Q: What are the target and the starting antibody?

A: The target is a 26S proteasome regulatory subunit Rpn6 N-terminal domain-containing protein from malvids: MSSSYLPATTDSIAQALEASNRSDSISILYRVLDDPSSSPDALRIKEQAITNLSDYLREENRAQDLCNLLTVETLLFTDSQGKNCQNCQGNY

The starting Fv is: VH: EVQLVESGGGLVQPGGSLRLSCAASEFTIRKYSMSWVRQAPGKGLEWVSVIELGGNTYYADSVKGRFTISRDNSKNTLYLQMNSLRAEDTGVYYCARFLVIMFNYWGQGTLVTVSS VL: DIQMTQSPSSLSASVGDRVTITCQASQDIKRSLNWYQQKPGKAPKLLIFDADVLHTGVPSRFSASGSGTDFTFTISSLQPEDIATYYCHQNYDLPWTFGQGTRLEIK

Q: Where do they meet?

A: Mostly along target helices. Heavy CDR-H3 covers target Tyr30 and Asp34, while the light chain faces target Arg22, Glu60, Arg62 and Asp65. Every structure and outcome here is computed, with no measurement behind it. Numbering is sequential along each chain; residues marked heavy or light are the antibody's, and the rest are the target's. Each candidate is compared with the parent, the best design so far.

Q: What does heavy p.Leu53Ser + p.Phe98Glu + p.Ile101Pro do?

A: Heavy Leu53 rests on Thr71, Val72 and Leu75, heavy Phe98 grazes Asn68, and heavy Ile101 meets Tyr30 and Asp65. The candidate is predicted to be strongly deleterious, with no reliable pose. Lost hydrophobic packing or a distorted CDR-H3 could be responsible.

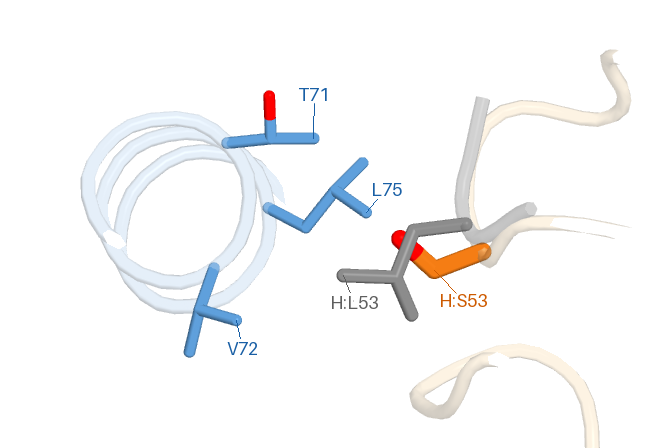
Heavy p.Leu53Ser overlaid on the parent's pose near Thr71, Val72 and Leu75, with the old side chain gray, the new one orange and target residues blue. Dashes in these pictures mark polar contacts in a single prediction; a bond that most other predictions lack is treated as absent in the text.

Q: And light p.Asp50Trp?

A: Light Asp50 forms salt bridges with Arg22 and Arg62 and a hydrogen bond with Tyr56. Replacing it is predicted to be strongly deleterious, and the complex becomes uncertain. A bulky, uncharged ring probably cannot substitute for a carboxylate between two arginines.

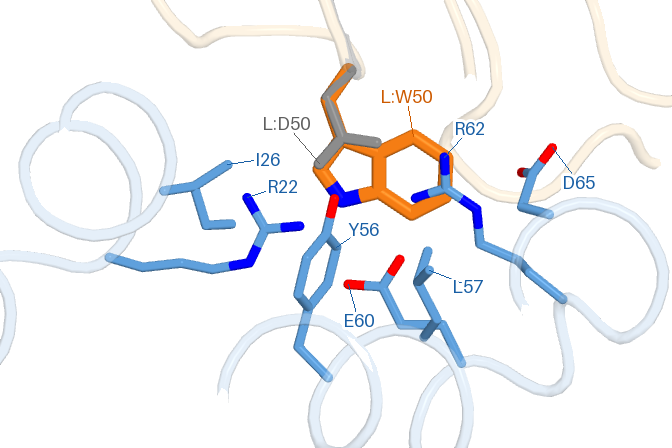
Light p.Asp50Trp overlaid on the parent's pose near Arg22, Tyr56 and Arg62.

Q: What about heavy p.Leu99Phe?

A: Heavy Leu99 lies against Tyr30 and Asp34. This change is predicted to be beneficial and enters the parent. The ring keeps both contacts and reaches Leu33. Broader packing apparently outweighs the lost hydrogen bonds from heavy Lys31 to Ser38 and heavy Asn104 to Asp34.

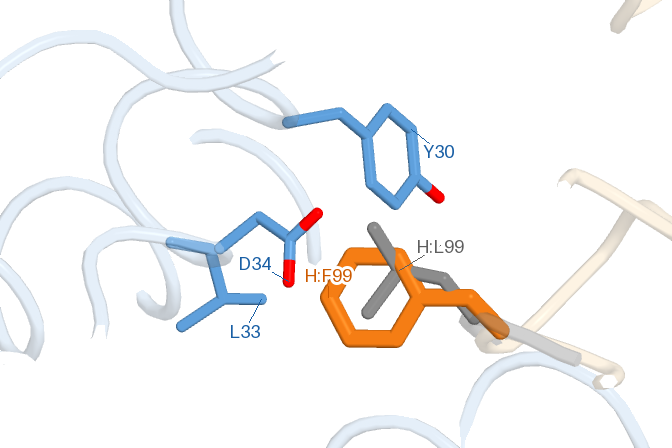
Heavy p.Leu99Phe beside Tyr30, Leu33 and Asp34.

Q: How does heavy p.Gly54Asn + light p.Asn91Gly fare?

A: Heavy Gly54 skims Thr71, and light Asn91 hydrogen-bonds to Asp65. The pair is predicted to be strongly deleterious. Heavy Asn54 only brushes Gln81 and Lys83, and light Gly91 loses the hydrogen bond. Heavy Ile101 also leaves Tyr30, and heavy Phe99 trades Asp34 for Val72, suggesting a disturbed CDR-H3.

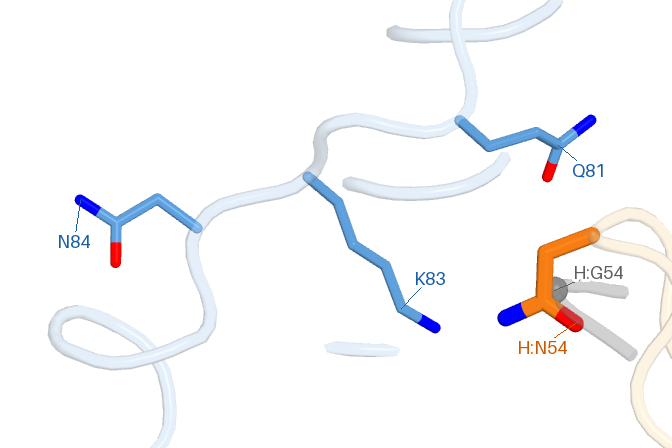
Heavy p.Gly54Asn near Gln81, Lys83 and Asn84.

Q: And light p.Asn91Pro + p.Leu94Tyr?

A: Light Asn91 bonds to Asp65, while light Leu94 has no lasting target contact. Together the changes are predicted to be beneficial, and both are kept. Light Pro91 merely grazes Asp65, light Tyr94 stays clear, and light Ser32 loses its hydrogen bond to Arg62. Contacts do not explain the gain; proline may stiffen the loop.

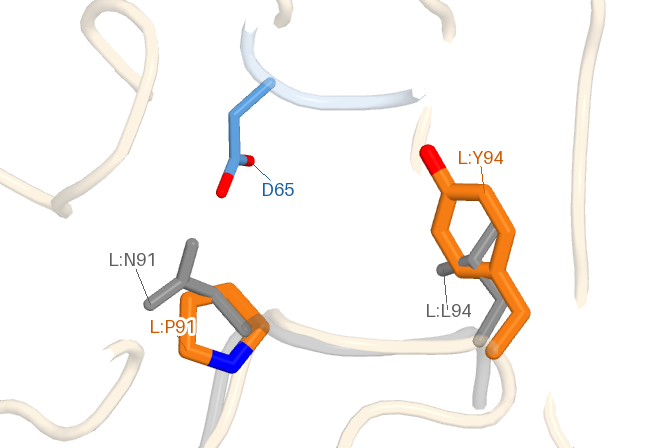
Light p.Asn91Pro + p.Leu94Tyr, shown with Asp65.

Q: What of heavy p.Glu52Asp + light p.Asp50Lys + light p.Thr56Val?

A: Heavy Glu52 hydrogen-bonds to Gln64, light Asp50 pairs with Arg22 and Arg62, and light Thr56 touches Ser4 and Arg31. Predicted to be strongly deleterious, this candidate finds no dependable pose. A positive charge between two arginines is the likeliest cause, though it is not isolated.

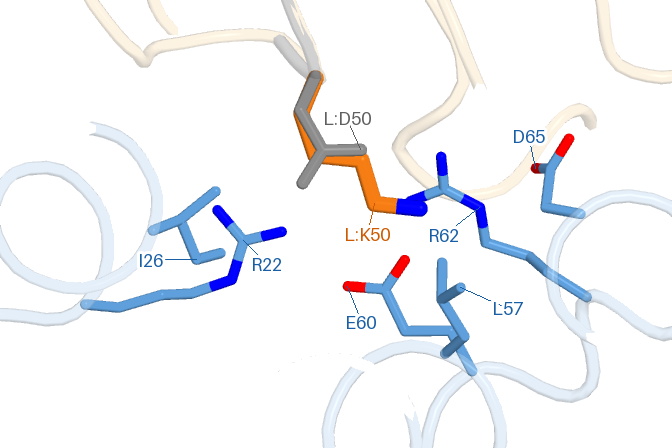
Light p.Asp50Lys overlaid on the parent's pose near Arg22, Glu60 and Arg62.

Q: What does heavy p.Gly54Leu do?

A: In this parent, heavy Gly54 makes no steady contact. The change is predicted to be neutral, so the parent stands. Leucine settles against Thr71, perhaps too peripheral a contact to matter.

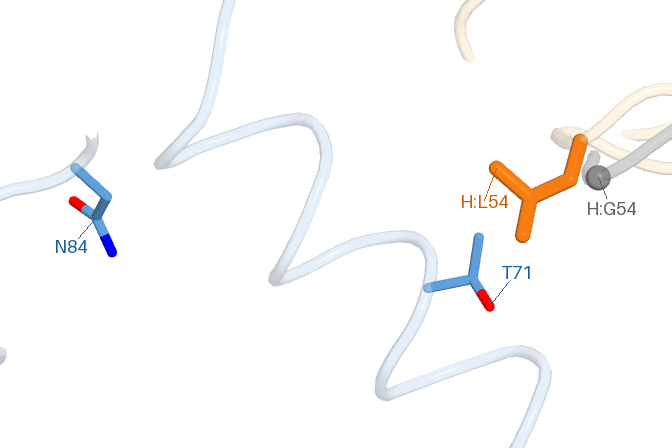
Heavy p.Gly54Leu near Thr71 and Asn84.

Q: And heavy p.Tyr32Ser + light p.Arg31Pro?

A: Heavy Tyr32 hydrogen-bonds to Asp34; light Arg31 lies against Arg22 and forms a salt bridge with Glu60. The combination is predicted to be deleterious. Heavy Ser32 loses touch with the target, and light Pro31 meets Glu60 and Arg62 without a charge. Either lost polar interaction could account for it.

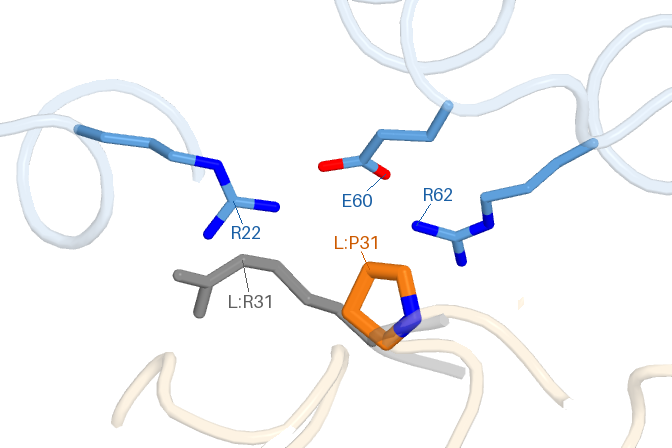
Light p.Arg31Pro beside Arg22, Glu60 and Arg62.

Q: Does heavy p.Asn56Ser matter?

A: Heavy Asn56 has no regular partner on the target, and the swap is predicted to be neutral. Serine finds none either, which likely explains the result. The parent is unchanged.

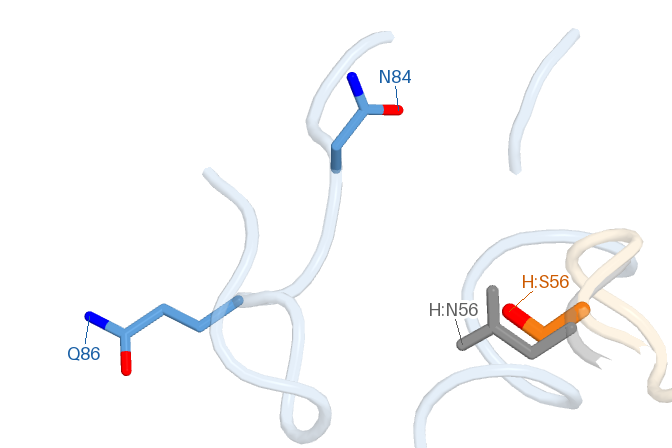
Heavy p.Asn56Ser, shown with Asn84 and Gln86.

Q: What about heavy p.Lys31Arg + p.Phe103Leu?

A: Heavy Lys31 just reaches Leu75, and heavy Phe103 sits off the interface. This candidate is predicted to be beneficial and becomes the parent. Heavy Arg31 approaches the like-charged Lys46 and heavy Leu103 makes no steady contact, so neither offers an obvious gain. Heavy Val100 now packs against Asn68, hinting at a better-seated CDR-H3.

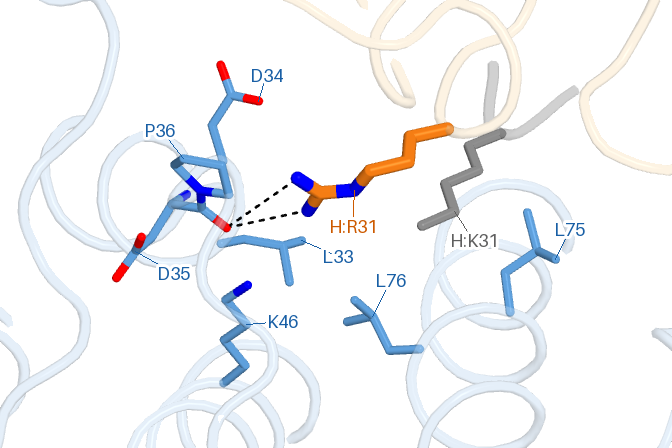
Heavy p.Lys31Arg near Asp34, Lys46 and Leu75.

Q: And heavy p.Ser33Gly + heavy p.Gly54Leu + light p.Tyr92Leu?

A: Neither heavy residue holds a target contact, and light Tyr92 brushes Arg62 and Gln64. The trio is predicted to be beneficial and carries forward. Heavy Gly33 stays clear, heavy Leu54 rests on Thr71, light Leu92 skims Gln64 and Asp65, and light Lys30 gains a hydrogen bond to the Asn61 backbone. Since heavy Leu54 was neutral alone, the gain probably involves the other changes.

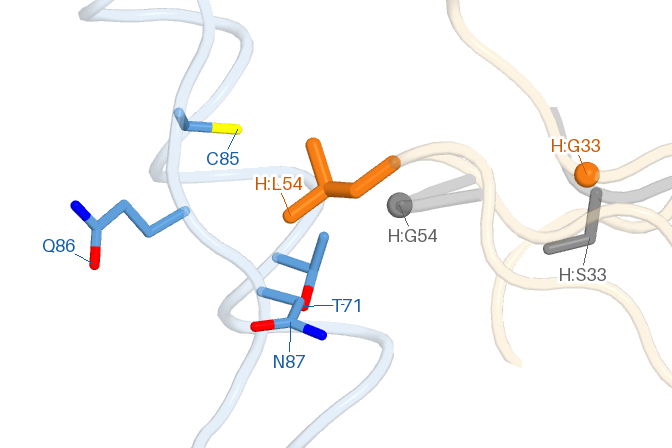
Heavy p.Gly54Leu + p.Ser33Gly, shown with Thr71, Cys85 and Gln86.

Q: What happens with heavy p.Phe99Tyr?

A: Heavy Phe99 covers Tyr30, Leu33 and Asp34. Adding the hydroxyl is predicted to be strongly deleterious. The pose shifts, leaving the tyrosine just touching Thr71, and heavy Tyr32, Val100 and Tyr105 each lose packing. The hydroxyl may be awkward to accommodate in this parent.

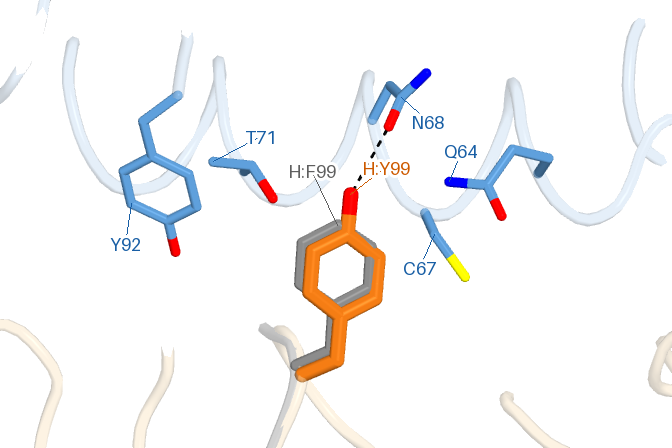
Heavy p.Phe99Tyr near Asn68 and Thr71, with the parent overlaid on the new pose.

Q: And light p.Ser32Gln?

A: Light Ser32 makes only faint contact with Arg62 and Asp65. Lengthening it is predicted to be deleterious. Glutamine packs against Arg62 and hydrogen-bonds to Asp65, but light Lys30 loses its packing with Arg62, as does light Arg31 with Glu60. It seems to gain contacts at its neighbours' expense.

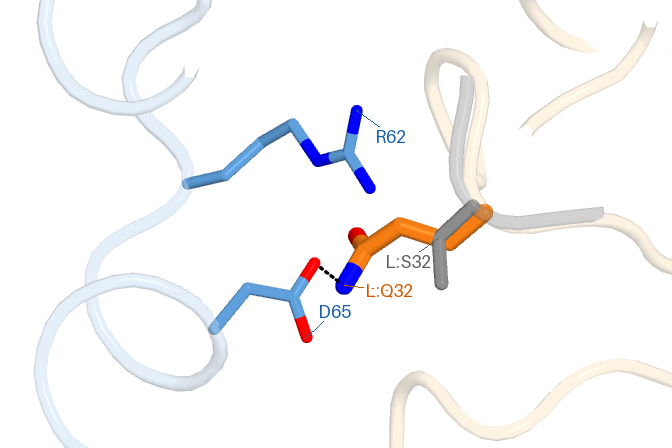
Light p.Ser32Gln beside Arg62 and Asp65.

Q: How about heavy p.Arg31Lys + p.Gly33Ser + p.Ile101Leu?

A: Heavy Arg31 now rests on Leu75 near Lys46, heavy Gly33 has no steady contact, and heavy Ile101 meets Tyr30 and Asp65. The set is predicted to be strongly deleterious, with no trustworthy pose. Two changes restore residues that earlier parents tolerated, which casts suspicion on heavy Leu101 without isolating it.

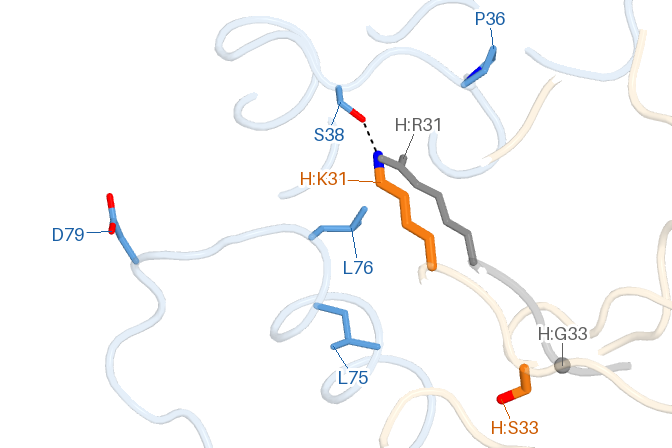
Heavy p.Arg31Lys + p.Gly33Ser, shown with Pro36, Leu75 and Asp79.

Q: And light p.Leu54Ile?

A: Light Leu54 hydrogen-bonds to Ser27 through its backbone. The change is predicted to be neutral and is not kept. Isoleucine only skims Ser23 and Ser27, so neither that bond nor the exact side-chain shape appears critical.

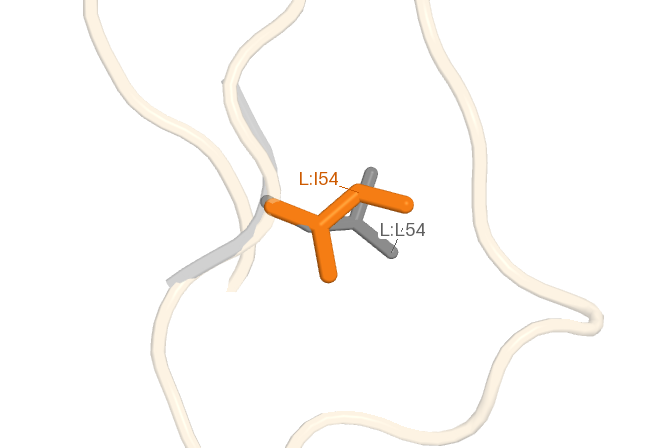
Light p.Leu54Ile, with no target residue near enough to draw.

Q: What does heavy p.Leu54Lys + p.Phe99Tyr give?

A: Heavy Leu54 touches Thr71, and heavy Phe99 covers Tyr30, Leu33 and Asp34. The pair is predicted to be neutral, leaving the parent in place. Heavy Lys54 grazes Cys67, Thr71 and Cys88, while heavy Tyr99 stays on Tyr30 and Leu33. Tyrosine can therefore fit, though the contacts do not reveal why it does so alongside lysine.

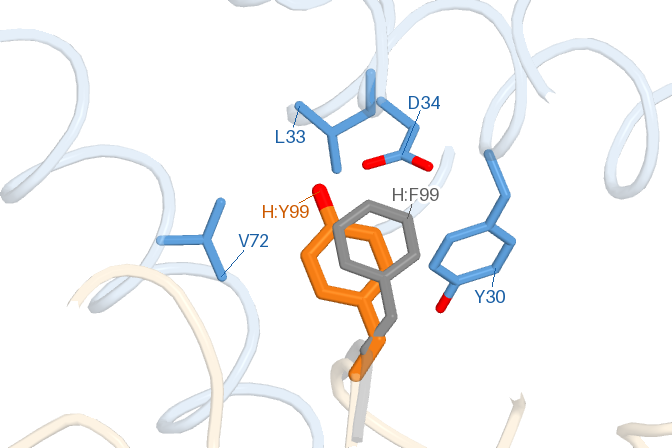
Heavy p.Phe99Tyr beside Tyr30, Leu33, Asp34 and Val72.

Q: And light p.Pro91Asn + p.Leu92Tyr?

A: Light Pro91 now has no steady contact, and light Leu92 brushes Gln64 and Asp65. Restoring the starting residues is predicted to be deleterious. Neither engages the target, and light Lys30 loses its bond to Asn61. These positions may act by shaping the neighbouring loops.

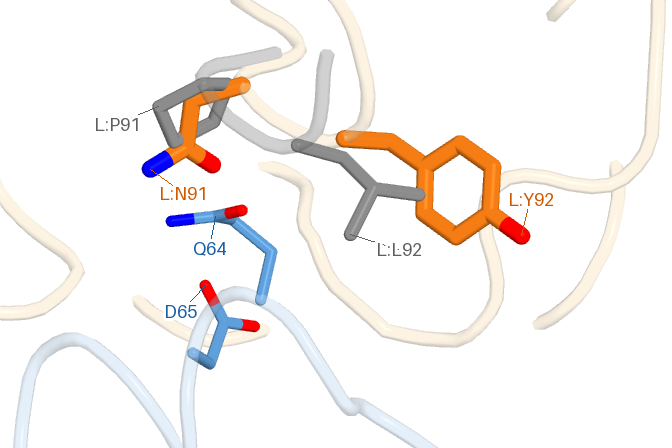
Light p.Pro91Asn + p.Leu92Tyr near Gln64 and Asp65.

Q: What about heavy p.Leu54Asn + heavy p.Ile101Leu + light p.Leu92Tyr?

A: Heavy Leu54 touches Thr71, heavy Ile101 meets Tyr30 and Asp65, and light Leu92 skims Gln64 and Asp65. This candidate is predicted to be deleterious. Heavy Asn54 just reaches Thr71 and Gln89, and light Tyr92 makes no lasting contact. Heavy Leu101 keeps Asp65, but both it and heavy Val100 leave Tyr30, and heavy Arg30 loses its salt bridge to Asp79. Thinner coverage of Tyr30 plausibly contributes.

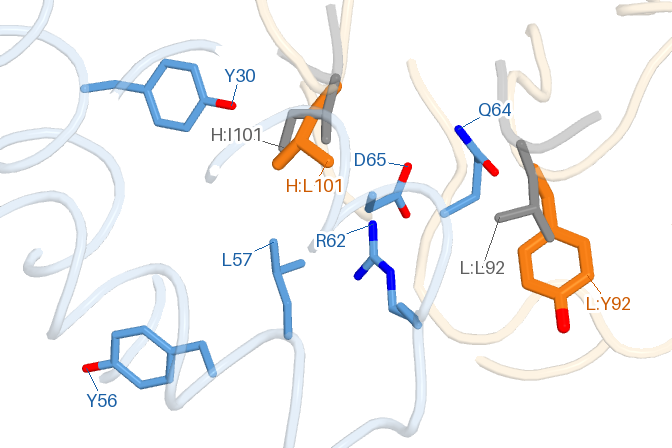
Heavy p.Ile101Leu + light p.Leu92Tyr near Tyr30, Gln64 and Asp65.

Q: Which design comes out best?

A: The standing parent, with heavy p.Lys31Arg + p.Ser33Gly + p.Gly54Leu + p.Leu99Phe + p.Phe103Leu and light p.Asn91Pro + p.Tyr92Leu + p.Leu94Tyr. It is predicted to be far better than the start, with a confidently modelled interface.

Its sequence is: VH: EVQLVESGGGLVQPGGSLRLSCAASEFTIRRYGMSWVRQAPGKGLEWVSVIELLGNTYYADSVKGRFTISRDNSKNTLYLQMNSLRAEDTGVYYCARFFVIMLNYWGQGTLVTVSS VL: DIQMTQSPSSLSASVGDRVTITCQASQDIKRSLNWYQQKPGKAPKLLIFDADVLHTGVPSRFSASGSGTDFTFTISSLQPEDIATYYCHQPLDYPWTFGQGTRLEIK

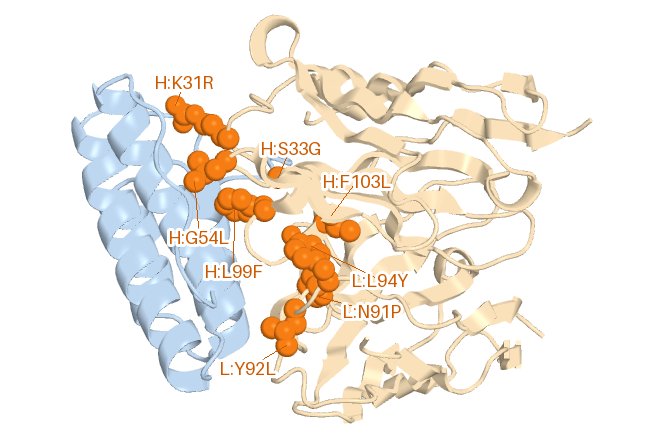
The final complex, with the target pale blue, the binder pale orange and side chains that differ from the start as orange spheres.

Q: What does this target want from a binder?

A: The predictions favor hydrophobic coverage of Tyr30 by heavy Phe99, Val100, Ile101 and Met102, with the phenylalanine extending to Leu33 and heavy Leu53 covering Thr71, Val72 and Leu75. Around that core they favor complementary polar groups: light Asp50 between Arg22 and Arg62, light Arg31 near Glu60, and heavy Tyr32 and Arg97 at Asp34. A small light residue 32 and the light Pro91–Leu92 pair are also preferred.

They disfavor bulk or positive charge at light 50, glutamine at light 32, and changes that uncover Tyr30. Tyrosine at heavy 99 is risky, and an added contact offers no predicted benefit when it displaces others.